# Reading the interface of a minibinder against a pentapeptide repeat protein

The target is a pentapeptide repeat-containing protein from Polyangiales: MAMIIIRCEAGDDVHVEASTLDGAKLSGLNLHRALLEGEDLRQADLSGTDLRSAWLDRAVLDGANLAHARLPACNAARASFVGADLSGAFMRSGGFEGADFTRAKLHGADVGRARFAGAVFDGADLQAIDLGEADLRGARADDSTLWPDGFVPQAHGVVVRAAPE

The starting design is an 83-residue minibinder: MKKKISITIDFDKIDERMRRRVFSQLLEQAVENGLDEIVDRVGSNEKKQLKAADLFIEKAKKYGEDNQRKAFEEFIEEIKDIR

Structure prediction before any mutation:
């Protein structure tokens, strides 16, 4: 029997019947303060999952479904969200320093006071809520990145470059 | 829903990792209580984050685990002075 145990500092550990978290079905689970640093969560379904204060530093969430996940105060420095769906996620005060959001969807996400210093947003949909409250100093984007109406990324320290052809 | 103050500290292992975990929990609790602007201002600086964690740990020792609300309230009042 293949079983993965996700340790959570806020409560009971979560037992997942799988040999890998790649593609795992984790929708709606309580992963409050989960210890997920460096984990491979590619293509995982984390929609609606409780990830408050989760530890996601260097985790790989490429292509993961994080729609409507709760990520306030999470720690996700240098995590990869390439192509991930974060639509409608609650990311307020989350730490995403140096994280890779290339082609990620953040439409409708609440990113108030999120820390995105040095993050990559090439091709991302950043039509997010409260983006003006976020720390974007040194973040990178290209000219295919979508911004909220009236948002001037350069005024927030974002370096915008031409998209690759 | 209102959240009770709940911050997990392993007093036998207060290293940088634990201090970062304490700060993350403090920030979460602040968000839950509408106090995130105060705590997040300190949290924009990594050294201040660790100092904020140390401040709370000190309060937690002073008041014991059963009085975390008191420790948190004093922490909120005092984090304005973290340099």
């Amino acid at each position: 029997m293949a079983m993965i145990i996700i340790r959570c500092e806020a409560g009971d550990d979560v037992h997942v019947e799988a040999s890998t978290l790649d593609g795992a079905k984790l929708s709606g689970l309580n992963l409050h303060r989960a210890l997920l640093e460096g984990e491979d969560l590619r293509q995982a379904d984390l929609s609606g999952t409780d990830l408050r204060s989760a530890w996601l530093d260097r985790a790989v969430l490429d292509g993961a479904n994080l729609a409507h996940a709760r990520l306030p105060a999470c720690n996700a420095a240098r995590a990869s969200f390439v192509g991930a769906d974060l639509s409608g996620a609650f990311m307020r005060s989350g730490g995403f320093e140096g994280a890779d959001f290339t082609r990620a969807k953040l439409h409708g996400a609440d990113v108030g006071r999120a820390r995105f210093a040095g993050a990559v947003f090439d091709g991302a949909d950043l039509q997010a809520i409260d983006l003006g409250e976020a720390d974007l100093r040194g973040a990178r984007a290209d000219d295919s990145t979508l911004w909220p109406d009236g948002f001037v990324p350069q005024a927030h320290g974002v370096v915008v470059r031409a998209a690759p052809e | 829903m209102k959240k009770k103050i709940s911050i997990t500290i392993d007093f036998d292992k207060i290293d940088e990792r634990m201090r970062r975990r304490v700060f993350s929990q403090l920030l979460e609790q602040a968000v839950e209580n509408g106090l995130d602007e105060i705590v997040d201002r300190v949290g924009s600086n990594e050294k201040k984050q660790l100092k904020a964690a140390d401040l709370f740990i000190e309060k937690a020792k002073k008041y014991g685990e059963d009085n975390q609300r008191k420790a948190f309230e004093e922490f909120i009042e005092e984090i304005k002075d973290i340099r």

The site is a stretch of target loops rich in arginine. The binder's first helix runs from the target's acidic E9 and E37, past W55, R33 and R52, to F90. Its second helix faces the target's R92 and R113, and the following loop lies near target R115. All structures and binding effects described here are predicted by computation, and none has been measured.

## 1. E28N

With E28N, the design is expected to be a weaker binder than the start. Binder E28, in the first helix, hydrogen bonds to the target's H32 and S53 and forms salt bridges with its R33 and R52. Asparagine is shorter and neutral, so it probably cannot maintain that network, although this design cannot be placed reliably on the target.

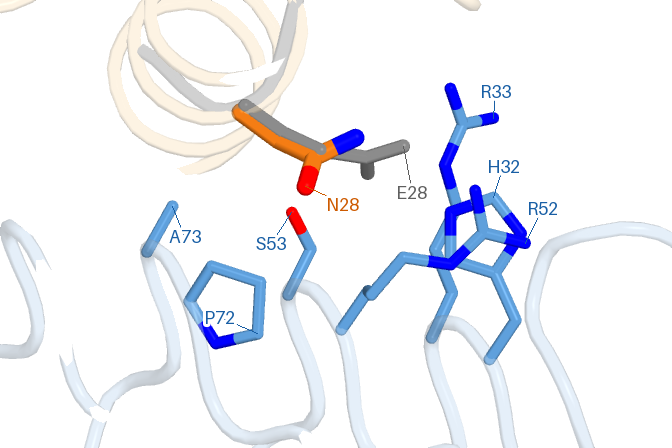
E28N, with the old side chain gray, the new one orange, and target H32, R33, R52, S53, P72 and A73 blue. Dashes in these pictures mark polar contacts in a single prediction; only those that persist from model to model count as bonds in the text.

## 2. G43V

G43V is expected to leave binding about the same. In the loop after the binder's second helix, glycine only grazes target R115, whereas valine rests against it. Elsewhere, binder S24 gains contact with target W55 but loses its hydrogen bond to the target's A73 backbone, and binder R17 loses its salt bridge to target E37. These changes may offset one another, and the start remains the running best.

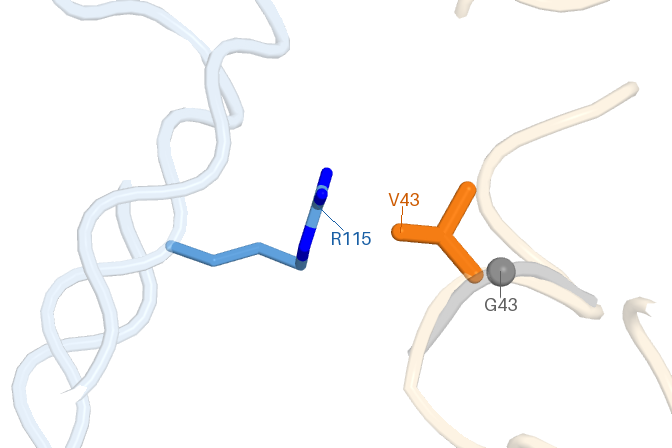
G43V beside target R115.

## 3. K3E/R17N/E28S/E32Q

Together, K3E/R17N/E28S/E32Q are expected to give a much weaker binder. Binder K3 has no stable contact, but R17 pairs with target E37, and binder E28 and E32 both pair with target R52. No dependable model of the new complex emerges. Neutralizing these helix positions plausibly undoes the charge matching, though the cost cannot be divided among the substitutions.

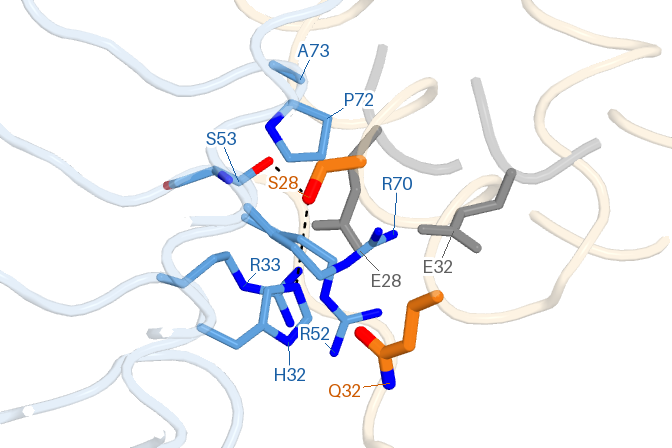
E28S and E32Q with target H32, R33, R52, S53, R70, P72 and A73.

## 4. S24N

The S24N design is expected to be a weaker binder than the start. The binder's serine, in the first helix, hydrogen bonds to target N75 and the backbone of target A73. Asparagine can also hydrogen bond, but its larger amide may fit this spot poorly. The variant's placement is too uncertain to check that idea.

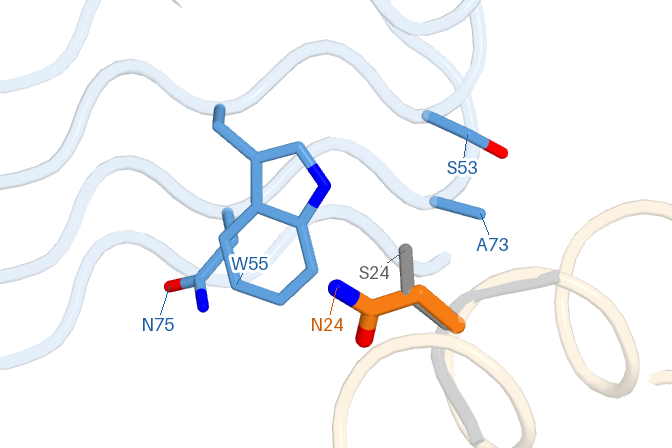
S24N among target S53, W55, A73 and N75.

## 5. R21K

R21K makes no appreciable difference to predicted binding. Like the arginine, the lysine lies against the target's E9 and W55 and forms a salt bridge with E9, suggesting that either long, positive side chain serves. Binder D40 also picks up a salt bridge to target R113, but the substitution is not carried forward.

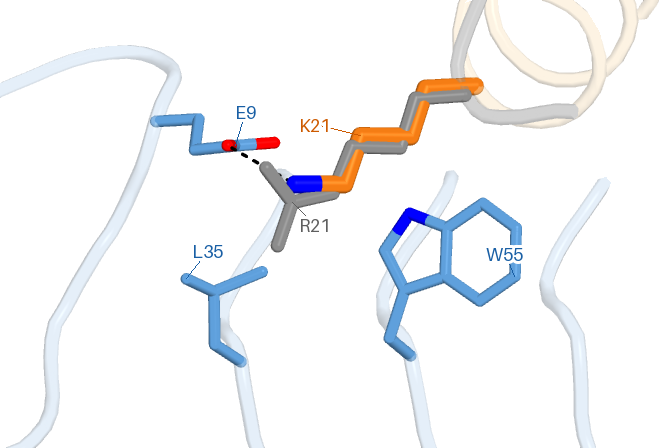
R21K with target E9, L35 and W55.

## 6. K3H/K4P/R20K/G43A

Combining K3H/K4P/R20K/G43A is expected to produce a stronger binder, which becomes the running best. The binder's loop positions 3 and 4 make no lasting contact before or after, and A43 only brushes target R115, as glycine does. Binder R20 leans on target W55 and pairs with target D57, while K20 merely skims W55. In the second helix, binder D36 gains close contact with target R113.

These contacts do not readily explain the improvement, and no single substitution can take the credit.

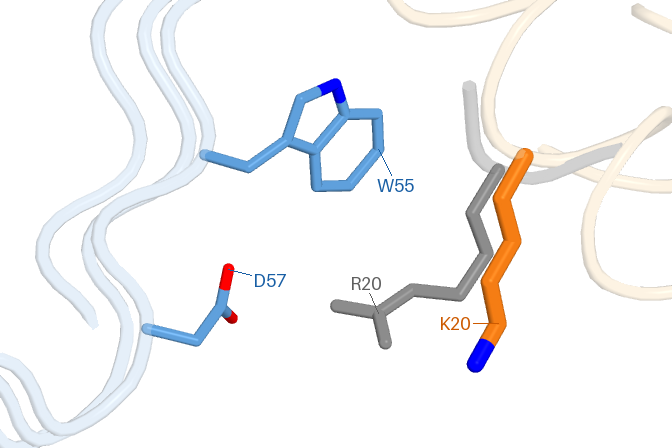
R20K beside target W55 and D57.

## 7. S24T

Adding S24T is expected to make a stronger binder than the running best, and it is kept. Threonine preserves the hydrogen bond to target N75 and also nestles against target S53, where binder E28 gives up some packing. The likely benefit is a methyl group that fills a little space while the hydroxyl remains available.

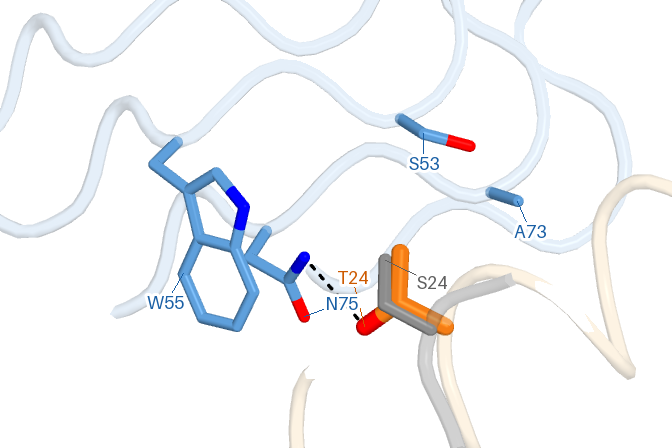
S24T with target S53, W55, A73 and N75.

## 8. R17T

R17T is expected to yield a weaker binder. In the running best, this first-helix arginine forms salt bridges with the target's E9 and E37 and lies against its W55. Threonine holds no steady contact, presumably lacking both reach and charge. Binder A43 settles against target R115, but the design is still set aside.

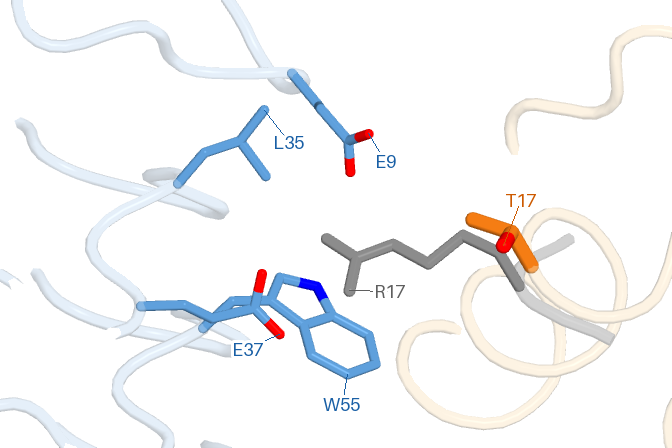
R17T near target E9, L35, E37 and W55.

## 9. R17E/R21N/Q25L/E28F

The R17E/R21N/Q25L/E28F design is expected to be a far weaker binder, and its position on the target is unresolved. The substitutions remove the positive charges facing target E9 and E37, the amide that hydrogen bonds to target R33, and the carboxylate that engages target R33 and R52. An acid facing acids and hydrophobic groups in a polar network could all contribute.

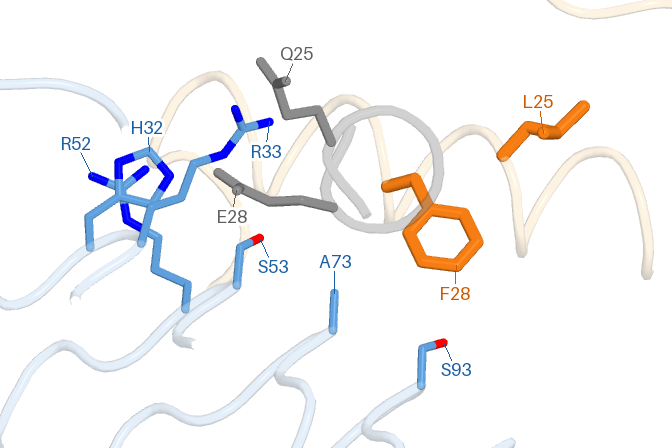
E28F and Q25L with target H32, R33, R52, S53, A73 and S93.

## 10. R17Q

With R17Q, a weaker binder is expected. Glutamine is longer than threonine, yet it too loses the arginine's contacts with target E9, E37 and W55, while binder A43 again gains contact with target R115. Taken together, the two substitutions suggest that polarity alone is insufficient here and that arginine's charge and reach matter.

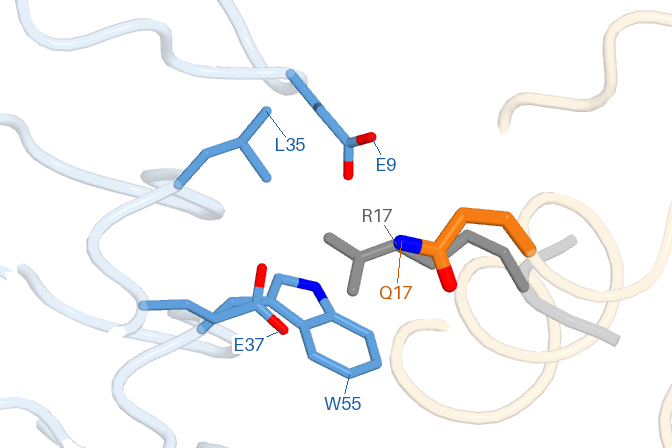
R17Q near target E9, L35, E37 and W55.

## 11. E58A

E58A is expected to bind about as well as the running best and is not retained. The position lies in the binder's third helix, and neither glutamate nor alanine engages the target consistently, which fits the neutral result.

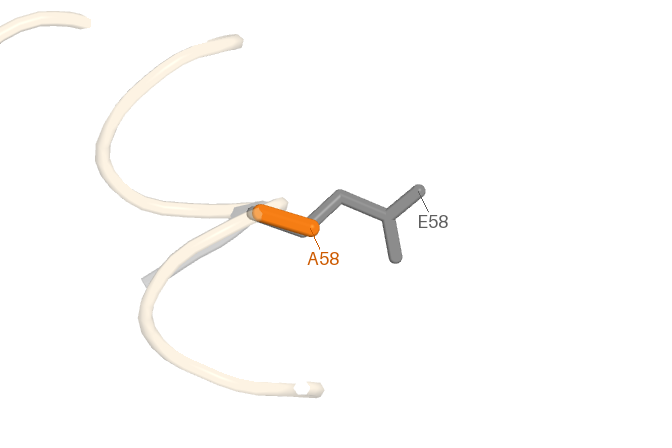
E58A, with no target residue close enough to be drawn.

## 12. R21H/Q25E/E32M/Q49L

For R21H/Q25E/E32M/Q49L, the expectation is a much weaker binder. In the running best, binder R21 pairs with target E9, Q25 hydrogen bonds to target R33, and E32 pairs with target R52. Q49, in the third helix, only just reaches target R115. The variant has no trustworthy bound arrangement, so lost salt bridges are a reasonable guess, with the individual effects unknown.

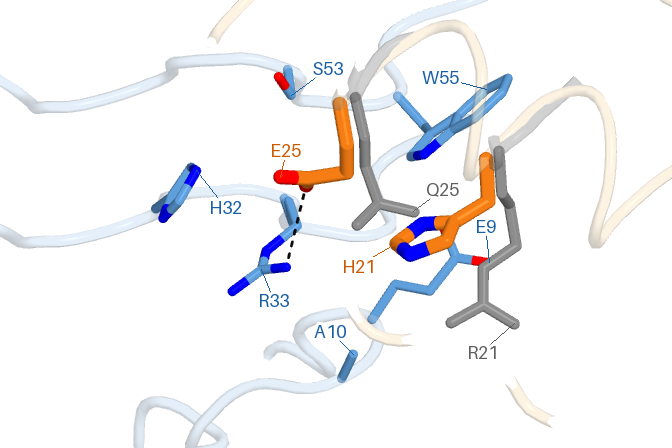
R21H and Q25E with target E9, A10, H32, R33, S53 and W55.

## 13. E32R

E32R on its own is expected to make a far weaker binder. The glutamate's salt bridge from the first helix to target R52 disappears, and the arginine finds no stable partner. Binder R17 also loses contact with target W55. The charge reversal probably replaces attraction with repulsion in a strongly basic part of the site.

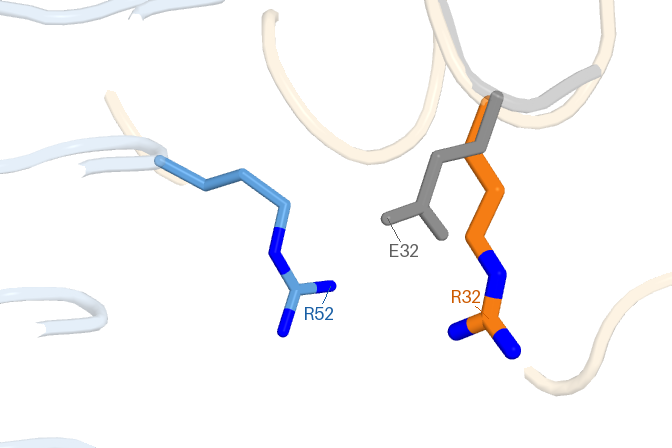
E32R beside target R52.

## 14. T24H

The T24H design is expected to be a weaker binder. Threonine touches target S53 and hydrogen bonds to target N75. Histidine instead lies against the target's W55 and N75, hydrogen bonds to its A73 and C74 backbone, and makes a backbone hydrogen bond to its S53. Binder S6, E28 and A43 gain contacts too, while binder R17 parts from target W55.

The richer contacts do not account for the result. As with asparagine, a larger side chain may be awkward to accommodate, or the hydrogen bond to N75 may be especially useful. Threonine stays.

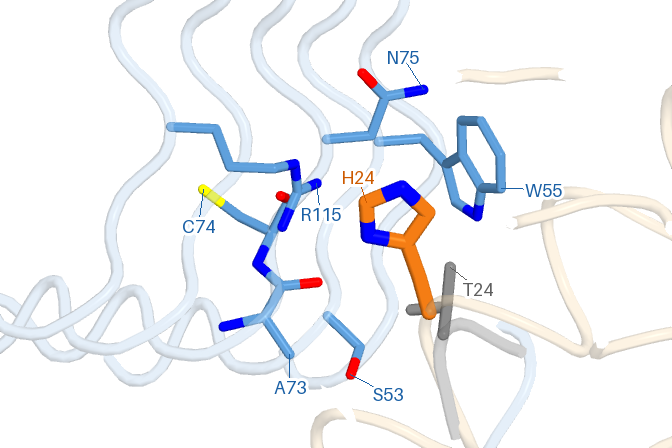
T24H with target S53, W55, A73, C74, N75 and R115.

## 15. T8D

T8D is expected to give a stronger binder and joins the running best. Threonine, in a binder loop ahead of the first helix, makes only glancing contact with target R33, whereas aspartate forms a salt bridge with it. Binder Q25 loses its hydrogen bond to that arginine but stays against it. The charged pairing appears to be worth the exchange.

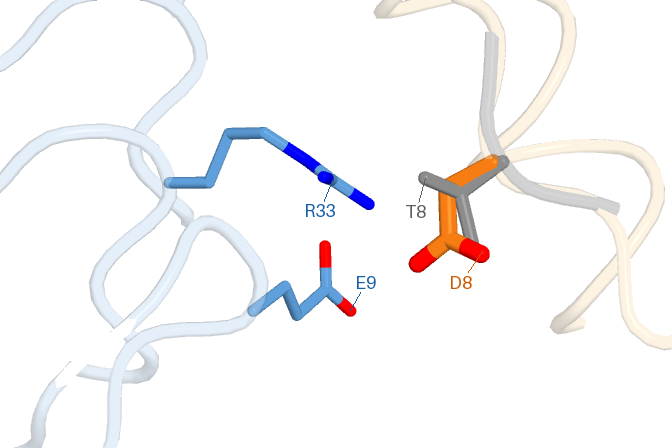
T8D with target E9 and R33.

## 16. D8E/Q25D/A43E/Q49E

With D8E/Q25D/A43E/Q49E, the design is expected to be a much weaker binder. In the running best, binder D8 and Q25 meet target R33, the A43 backbone hydrogen bonds to target R115, and Q49 grazes that same arginine. Acids might seem suited to these neighbors, yet no reliable complex is predicted. Altered reach or crowding of negative charges may be responsible, but the substitutions cannot be judged separately.

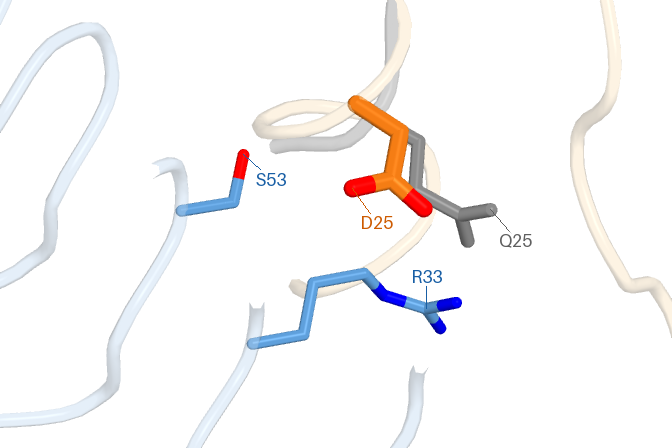
Q25D with target R33 and S53, shown with the variant laid onto the earlier design's pose.

## The resulting design

The best overall is design 15, which carries K3H/K4P/T8D/R20K/S24T/G43A. It is expected to be a much stronger binder than the start, and its interface is predicted with confidence.

Its sequence is: MKHPISIDIDFDKIDERMRKRVFTQLLEQAVENGLDEIVDRVASNEKKQLKAADLFIEKAKKYGEDNQRKAFEEFIEEIKDIR

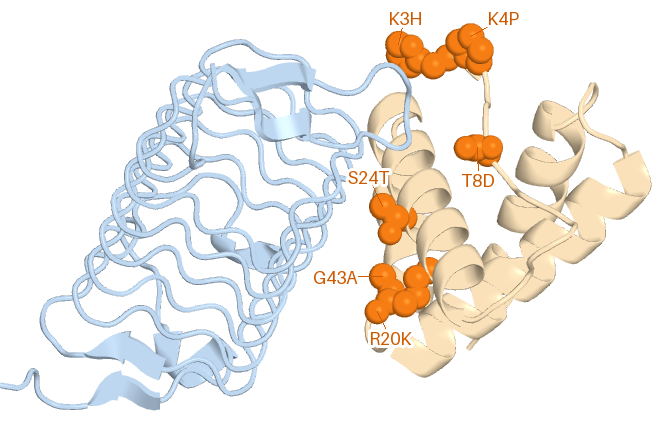
The whole final complex, with the target pale blue, the binder pale orange, and side chains that differ from the start as orange spheres.

## What this target wants from a binder

The predictions favor a first helix whose charges match the target locally. At one end, binder R17 and either arginine or lysine at 21 meet the target's acidic residues and W55. Farther along, binder E28 and E32 pair with target R52, and E28 also hydrogen bonds to target H32 and S53. Between these groups, position 24 favors a small hydroxyl side chain, with threonine the best tried. An aspartate at loop position 8 supplies a partner for target R33.

The modelled interface also sets binder L27 against target A73 and S93, binder V31 against target F90 and R92, and the binder's acidic D36, E37 and D40 around target R113, though no substitution tests these positions.

The predictions argue against neutral replacements at binder position 17, a shorter uncharged residue at 28, a positive charge at 32, and larger side chains at 24. They also discourage adding acids wholesale: even on this arginine-rich surface, each charge seems to need the proper position and reach.